# Reading a nanobody interface through its side chains

A proline set in a helix marks one face of the target, a DUF3006 domain-containing protein from Halobacteria. In the starting nanobody, CDR1 and CDR2 gathered around that proline, while CDR3 ran alongside a nearby target strand.

Target sequence: MPSDGKYTAVVDRFEEDLAVLLLERDGETVDDILLPKPELPESGRHQDAVLYVSVVDGEVRNATYKAEETDQRAERAQSRFDRLSQRPSESETEAGTDSER

Starting nanobody: EVQLVESGGGLVQAGGSLRLFCAASGFTDNTIFMAWLRQAPGKRREWVALILRDGKKLYAKSVKDRFTISRDNAKNTVSLQMNSLKPEDTAIYFCAKGDEDDDVIYLSWGQGTQVTVSS

Predicted starting complex, target first:
Amino acid sequence: MPSDGKYTAVVDRFEEDLAVLLLERDGETVDDILLPKPELPESGRHQDAVLYVSVVDGEVRNATYKAEETDQRAERAQSRFDRLSQRPSESETEAGTDSER
Amino acid sequence: EVQLVESGGGLVQAGGSLRLFCAASGFTDNTIFMAWLRQAPGKRREWVALILRDGKKLYAKSVKDRFTISRDNAKNTVSLQMNSLKPEDTAIYFCAKGDEDDDVIYLSWGQGTQVTVSS
Repeated sequence: MPSDGKYTAVVDRFEEDLAVLLLERDGETVDDILLPKPELPESGRHQDAVLYVSVVDGEVRNATYKAEETDQRAERAQSRFDRLSQRPSESETEAGTDSER
Repeated sequence: EVQLVESGGGLVQAGGSLRLFCAASGFTDNTIFMAWLRQAPGKRREWVALILRDGKKLYAKSVKDRFTISRDNAKNTVSLQMNSLKPEDTAIYFCAKGDEDDDVIYLSWGQGTQVTVSS
């Protein structure tokens, strides 16, 4: 049960009508919390959405969607993926050049 | 000035039924849902049922097909019909209201009413 306070939260996944939010402080995940989808602002009802939340007595008392932070995190993740995927794999190289033996 | 007051709790035997009521100011222009939460001893508080402004109803998996959330606009109340009660349904049940203002969702809840299901 997370301590009372304010957190940055990230939507990790959905389990039926519940959202699983990872709660962050100082850039690190420190807990998680479950809440019904309607308790999220509509714009924040998707995986990887970033929200600012206040927790009271183990419940999200309020939630605000952070569109700019969501977009920034998504862009950073895409850039990391693009850099890694540009390296040829041994499987791709073998498939493409095996005929020249 | 209390806006959410739960009632209808009590002791009931397993397999029995109970109906909870929430006296509220009703849905306002900002209210997007009403809900029931519960907290068993030593457990996290969990949502149980939720009714949206348009009347759509959502239920936790553990209570689906046994519990029914309803709204009575004439009496300005929200209720929870609980059938086929089990000992694990023993908890304090809280009425809650979700309001939206300026892209922020706010949750309020009442003091709760005790439900005890004996085996």

All structures and changes in binding described here were predicted by computer, and none was measured at the bench. Residues are numbered sequentially along each chain, without an antibody numbering scheme.

The proline is target P38, initially contacted by binder F33, L50, L52 and L58. Along the strand, binder I105 and L107 formed backbone hydrogen bonds with target A63 and R61, respectively. Each variant added one binder mutation to the current lead, meaning the best design up to that point.

## 1. V104T

V104T improved predicted binding over the starting design. In CDR3, valine had rested against target T64. Threonine, which has nearly the same branched shape, kept that contact and added a hydrogen bond to T64. Binder D103 also gained a backbone hydrogen bond with target Y65, while binder I105 and L107 picked up packing against target L40 and R61, respectively. The hydroxyl probably helped align CDR3 with the strand. This variant became the current lead.

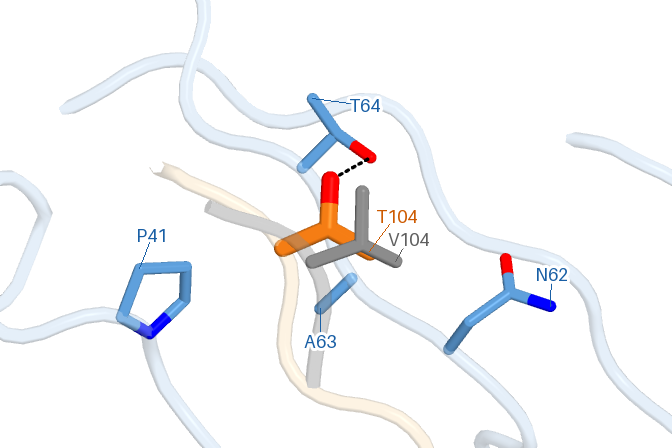
V104T beside target N62, A63 and T64, with the old side chain in gray, the new one in orange and target residues in blue. Only one of the repeated predictions is pictured each time, with dashes for its possible hydrogen bonds; the text counts only contacts that most of the models share.

## 2. T104P

By the model's reckoning, T104P made a far weaker binder than the current lead. Threonine had both touched and hydrogen-bonded to target T64, whereas the proline variant could not be placed reliably. Proline lacks the hydroxyl and constrains the backbone, so it may have distorted the paired strand.

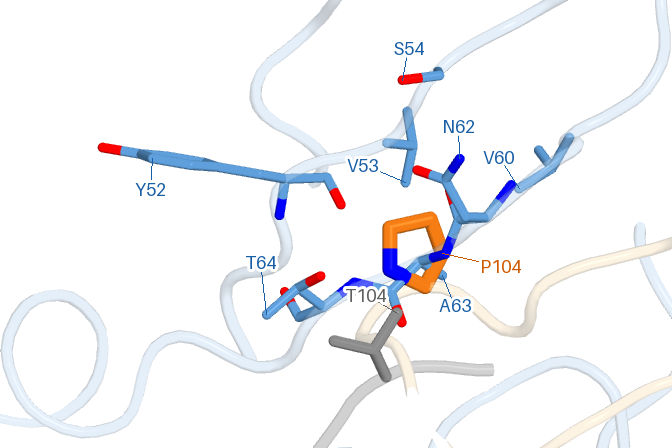
T104P overlaid on the earlier design's pose, near target N62, A63 and T64.

## 3. I105W

The computed effect of I105W, judged against the current lead, was a large reduction in binding. This CDR3 isoleucine had nestled against target E39, L40 and P41 while its backbone paired with A63. Tryptophan gave no dependable complex, plausibly because its double ring was too bulky for that space.

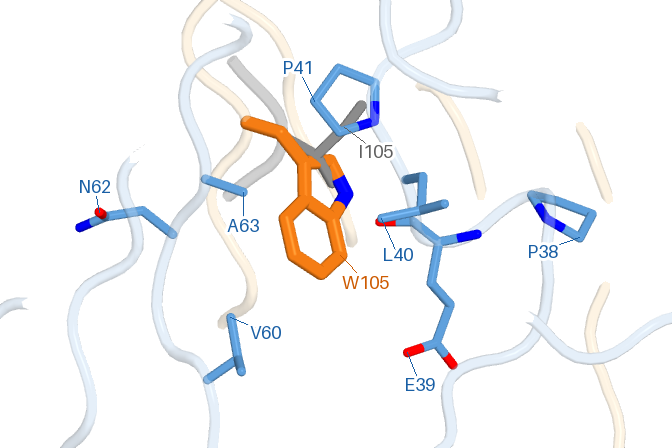
I105W among target E39, L40, P41 and A63.

## 4. F33Y

With F33Y, predicted binding deteriorated relative to the current lead. Either ring at this CDR1 position lay against target P38 and E39, and the added hydroxyl found no hydrogen-bond partner on the target. Binder W47 even gained contact with target L18, so the contacts do not explain the decline.

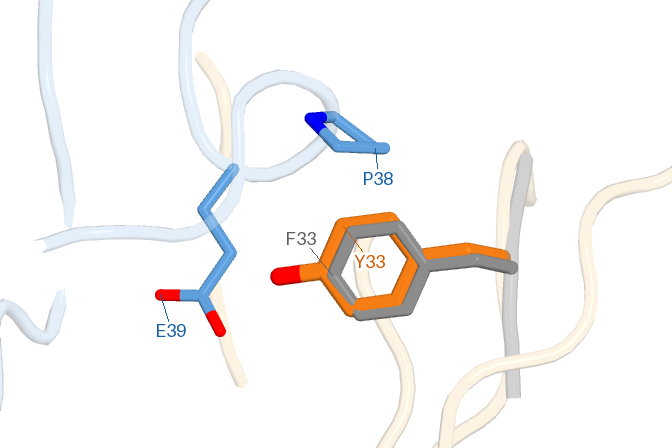
F33Y next to target P38 and E39.

## 5. I105T

I105T was modelled as a much weaker binder than the current lead. Isoleucine's fit against target E39, L40 and P41 gave way to an uncertain binding mode. Threonine retains branching next to the backbone but is smaller and polar, and its hydroxyl may be poorly suited to the hydrocarbon of L40 and P41.

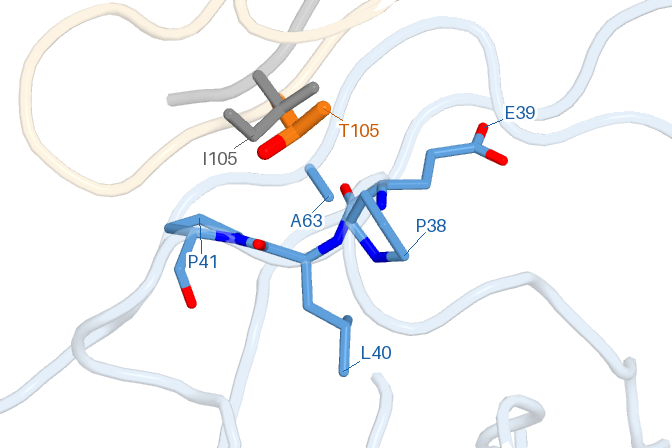
I105T superimposed on the earlier design's pose, with target E39, L40 and P41.

## 6. L52Y

The predicted effect of L52Y was a reduction in binding from the current lead. Tyrosine preserved this CDR2 position's contact with target P38 but added nothing, and binder L107 lost its packing against target R61. The larger ring may have shifted the nanobody enough to disturb CDR3.

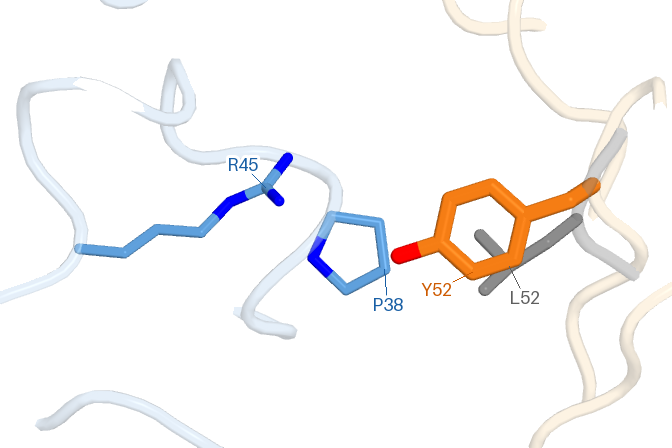
L52Y with target P38 and R45.

## 7. T104N

With T104N, computed binding fell sharply below that of the current lead. No trustworthy arrangement replaced threonine's packing and hydrogen bond with target T64. Asparagine can also form hydrogen bonds, yet nonpolar valine had been accommodated here. Shape therefore seems important: valine and threonine both branch at the beta carbon, which favors an extended strand.

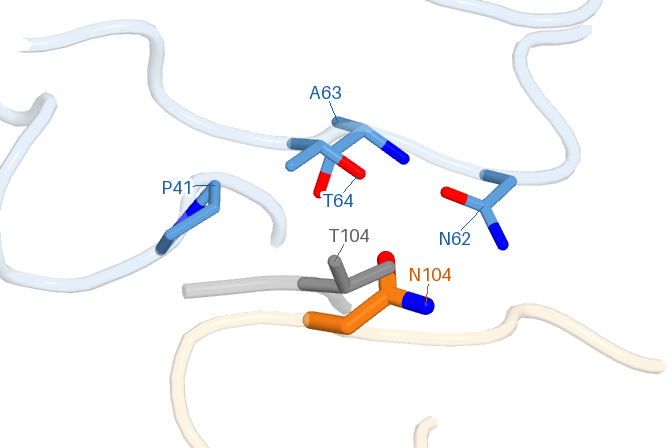
T104N alongside target N62, A63 and T64.

## 8. I105N

The model rated I105N a far weaker binder than the current lead. It found no convincing placement once isoleucine's contacts with target E39, L40 and P41 were given up. Burying an amide costs its hydrogen bonds to water, and this patch probably offered little in exchange.

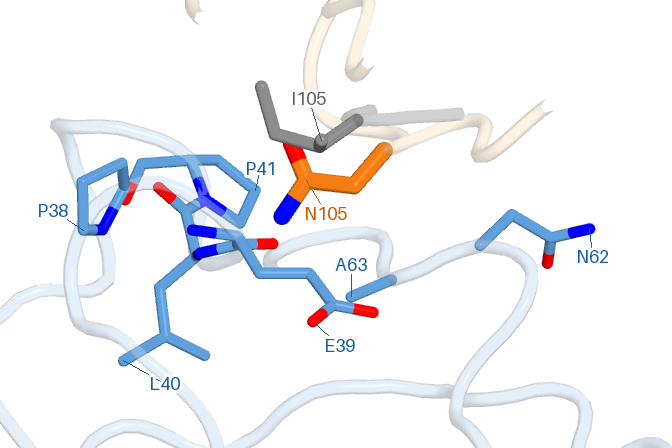
I105N laid onto the earlier design's pose, near target E39, L40 and P41.

## 9. I105F

The effect of I105F on predicted binding was roughly neutral against the current lead. Phenylalanine kept the contact with target E39 and the backbone bond to A63, but lost L40 and P41. Meanwhile, binder E100 reached target P41, hydrogen-bonded to the E42 backbone and formed a salt bridge with target R45. These gains may have offset the lost packing. The current lead retained isoleucine.

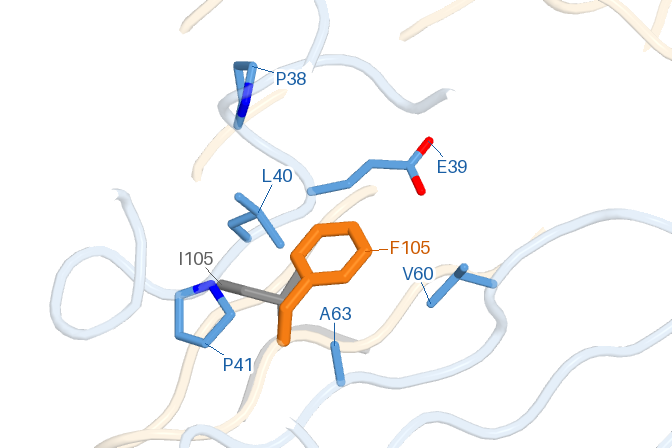
I105F amid target E39, L40, P41 and A63.

## 10. D103L

D103L made modelled binding deteriorate steeply versus the current lead. This CDR3 aspartate had hydrogen-bonded to target S43 and paired its backbone with Y65. With leucine, the complex was no longer well defined. A hydrocarbon side chain cannot accept a hydrogen bond, which suggests that this end of the strand benefits from a polar group.

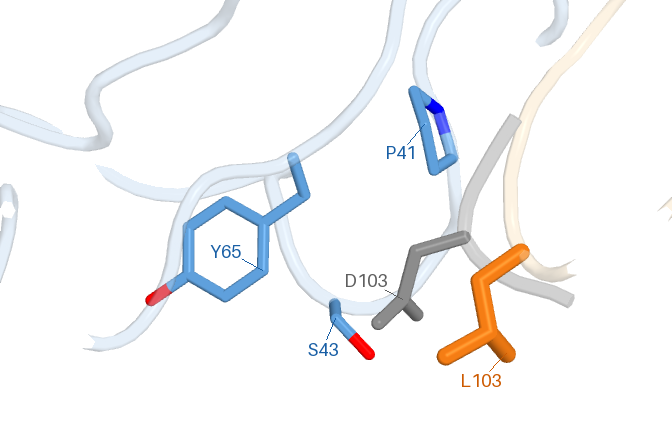
D103L overlaid on the earlier design's pose, beside target P41, S43 and Y65.

## 11. I105G

I105G was predicted to bind far more weakly than the current lead. Glycine left no side chain to meet target E39, L40 and P41, and no reliable pose emerged. Its backbone could in principle still bond to A63, but the empty space and added flexibility probably undermined the pairing.

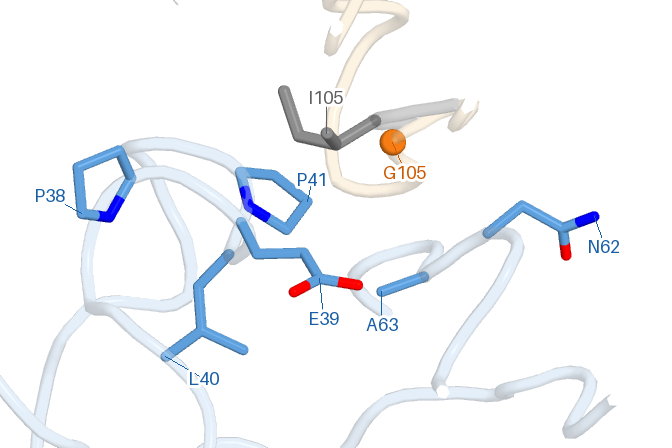
I105G placed on the earlier design's pose, with target L40, P41 and A63.

## 12. I105P

Judged against the current lead, I105P brought a large reduction in expected binding. Isoleucine had supplied both packing and a backbone bond to target A63, while the proline variant's position was left in doubt. Proline has no backbone NH to donate, making it a likely obstacle to strand pairing.

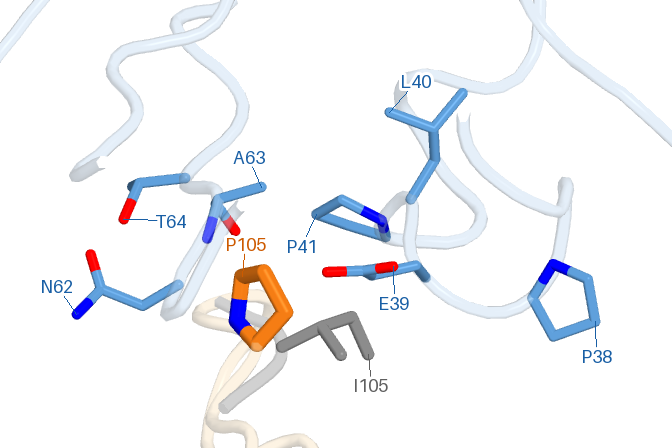
I105P superimposed on the earlier design's pose, near target P41, N62 and A63.

## 13. I105V

With I105V, predicted binding improved over the current lead. Although one carbon smaller, valine kept the contacts with target E39, L40 and P41 and the backbone bond to A63. Binder E100 gained a hydrogen bond to the backbone of target E42. That bond had also appeared with phenylalanine, so valine's advantage may have been allowing it without sacrificing packing. I105V joined V104T in the current lead.

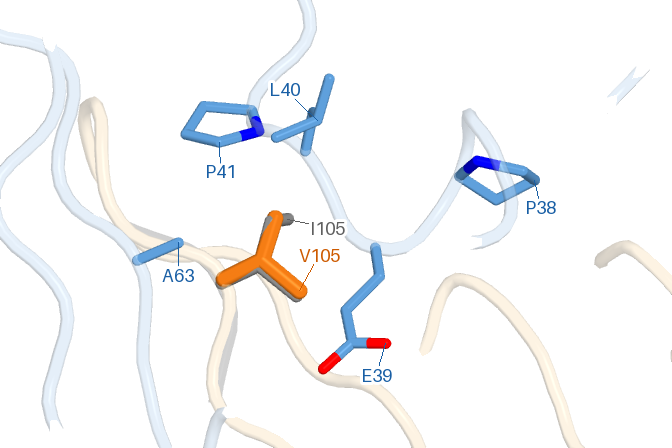
I105V against target E39, L40, P41 and A63.

## 14. L107Y

By the model's estimate, L107Y made a stronger binder than the current lead. This CDR3 leucine had engaged only target R61. Tyrosine preserved that packing and backbone bond, extended to E39, V60, N62 and A63, and hydrogen-bonded to the E39 backbone. Its hydroxyl-tipped ring apparently suited the span between the target's strand and helix.

Salt bridges also formed from binder R45 to target E59 and from binder K61 to target E16. In exchange, binder F33 and L50 lost contact with target P38, and binder V105 with target E39. L107Y was carried forward.

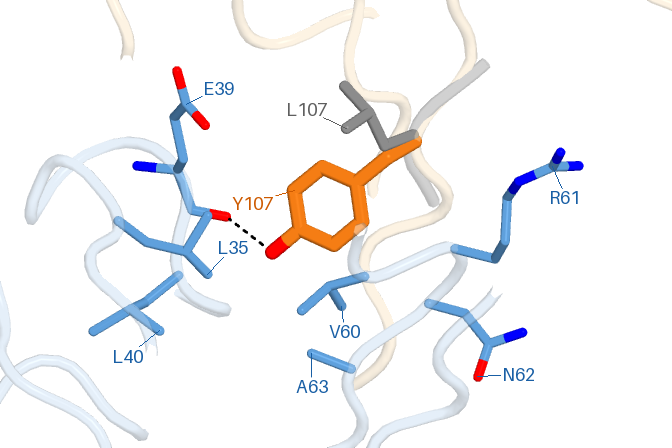
L107Y with target E39, V60, R61, N62 and A63.

## 15. V105N

The computed effect of V105N was a large loss of binding relative to the current lead. Valine had touched target P41 and paired with A63, but asparagine again yielded no credible complex. A polar amide seemed as ill-suited here with tyrosine at binder position 107 as it had been with leucine.

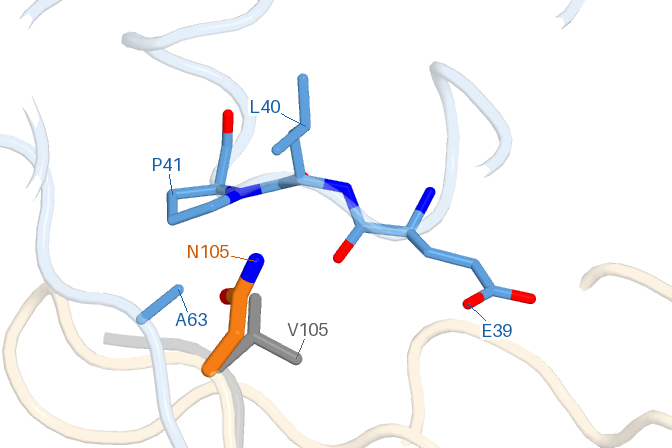
V105N laid onto the earlier design's pose, beside target E39, L40, P41 and A63.

## 16. V105L

With V105L, predicted binding dropped far below that of the current lead. Leucine kept the contact with target P41 and the bond to A63, and also reached E39. Binder F33 regained target P38, but binder Y107 lost its packing against target A63. Leucine branches farther from the backbone and may have crowded the tyrosine, although these modest changes do not fully explain so large a drop.

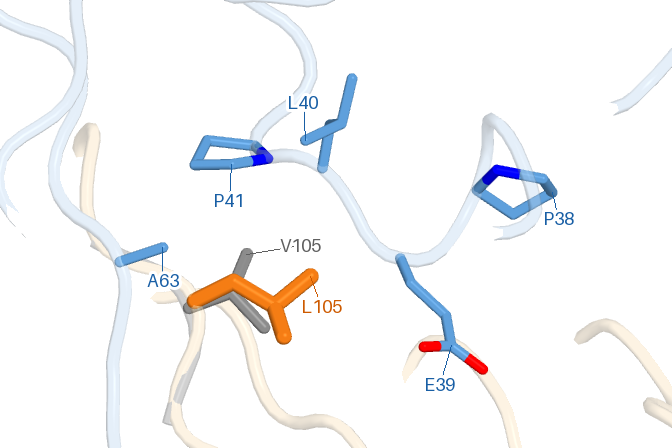
V105L among target P38, E39, P41 and A63.

## 17. F33I

The model judged F33I a much weaker binder than the current lead. The CDR1 phenylalanine had rested against target E39, and with isoleucine the nanobody had no clear position on the target. A shorter, branched side chain probably could not replace the ring's reach and flat face.

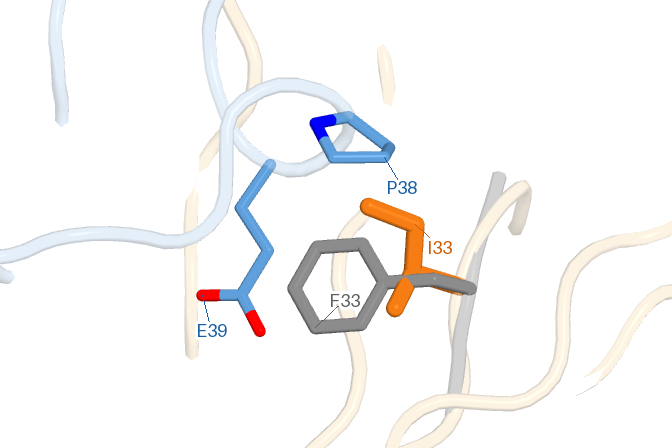
F33I overlaid on the earlier design's pose, next to target P38 and E39.

## The resulting design

The best design combined V104T, I105V and L107Y. It was predicted to bind far better than the start, with a confidently modelled interface.

Final nanobody: EVQLVESGGGLVQAGGSLRLFCAASGFTDNTIFMAWLRQAPGKRREWVALILRDGKKLYAKSVKDRFTISRDNAKNTVSLQMNSLKPEDTAIYFCAKGDEDDDTVYYSWGQGTQVTVSS

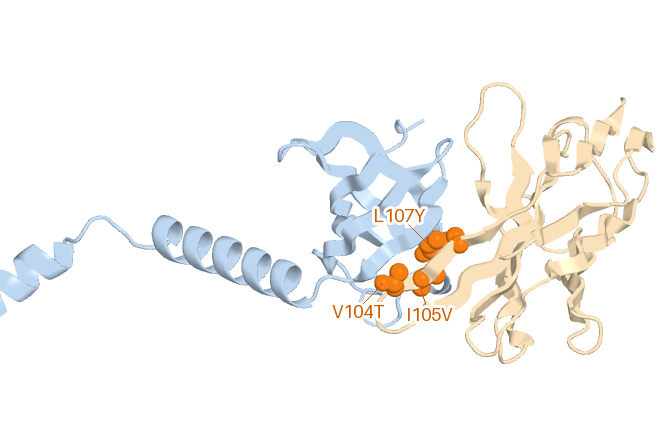
The whole final complex, with the target in pale blue, the binder in pale orange and side chains that differ from the start as orange spheres.

## What this target wants from a binder

The predictions favor a CDR3 that pairs with the target strand from R61 to Y65. Along the binder, they prefer aspartate to leucine at 103 and a beta-branched threonine at 104, where it can hydrogen-bond to target T64. At 105 they favor compact, nonpolar valine against target P41, with isoleucine and phenylalanine ranking lower. At 107 they favor tyrosine, which links the strand to the backbone of target E39.

Around target P38 and E39, the predictions support keeping binder F33 and L52, since tyrosine at either position and isoleucine at 33 all fared worse. They also argue against proline or asparagine at 104 and 105, and against glycine, threonine or tryptophan at 105. Even leucine is disfavored there, at least alongside binder Y107, so side-chain shape appears to matter as well as hydrophobicity.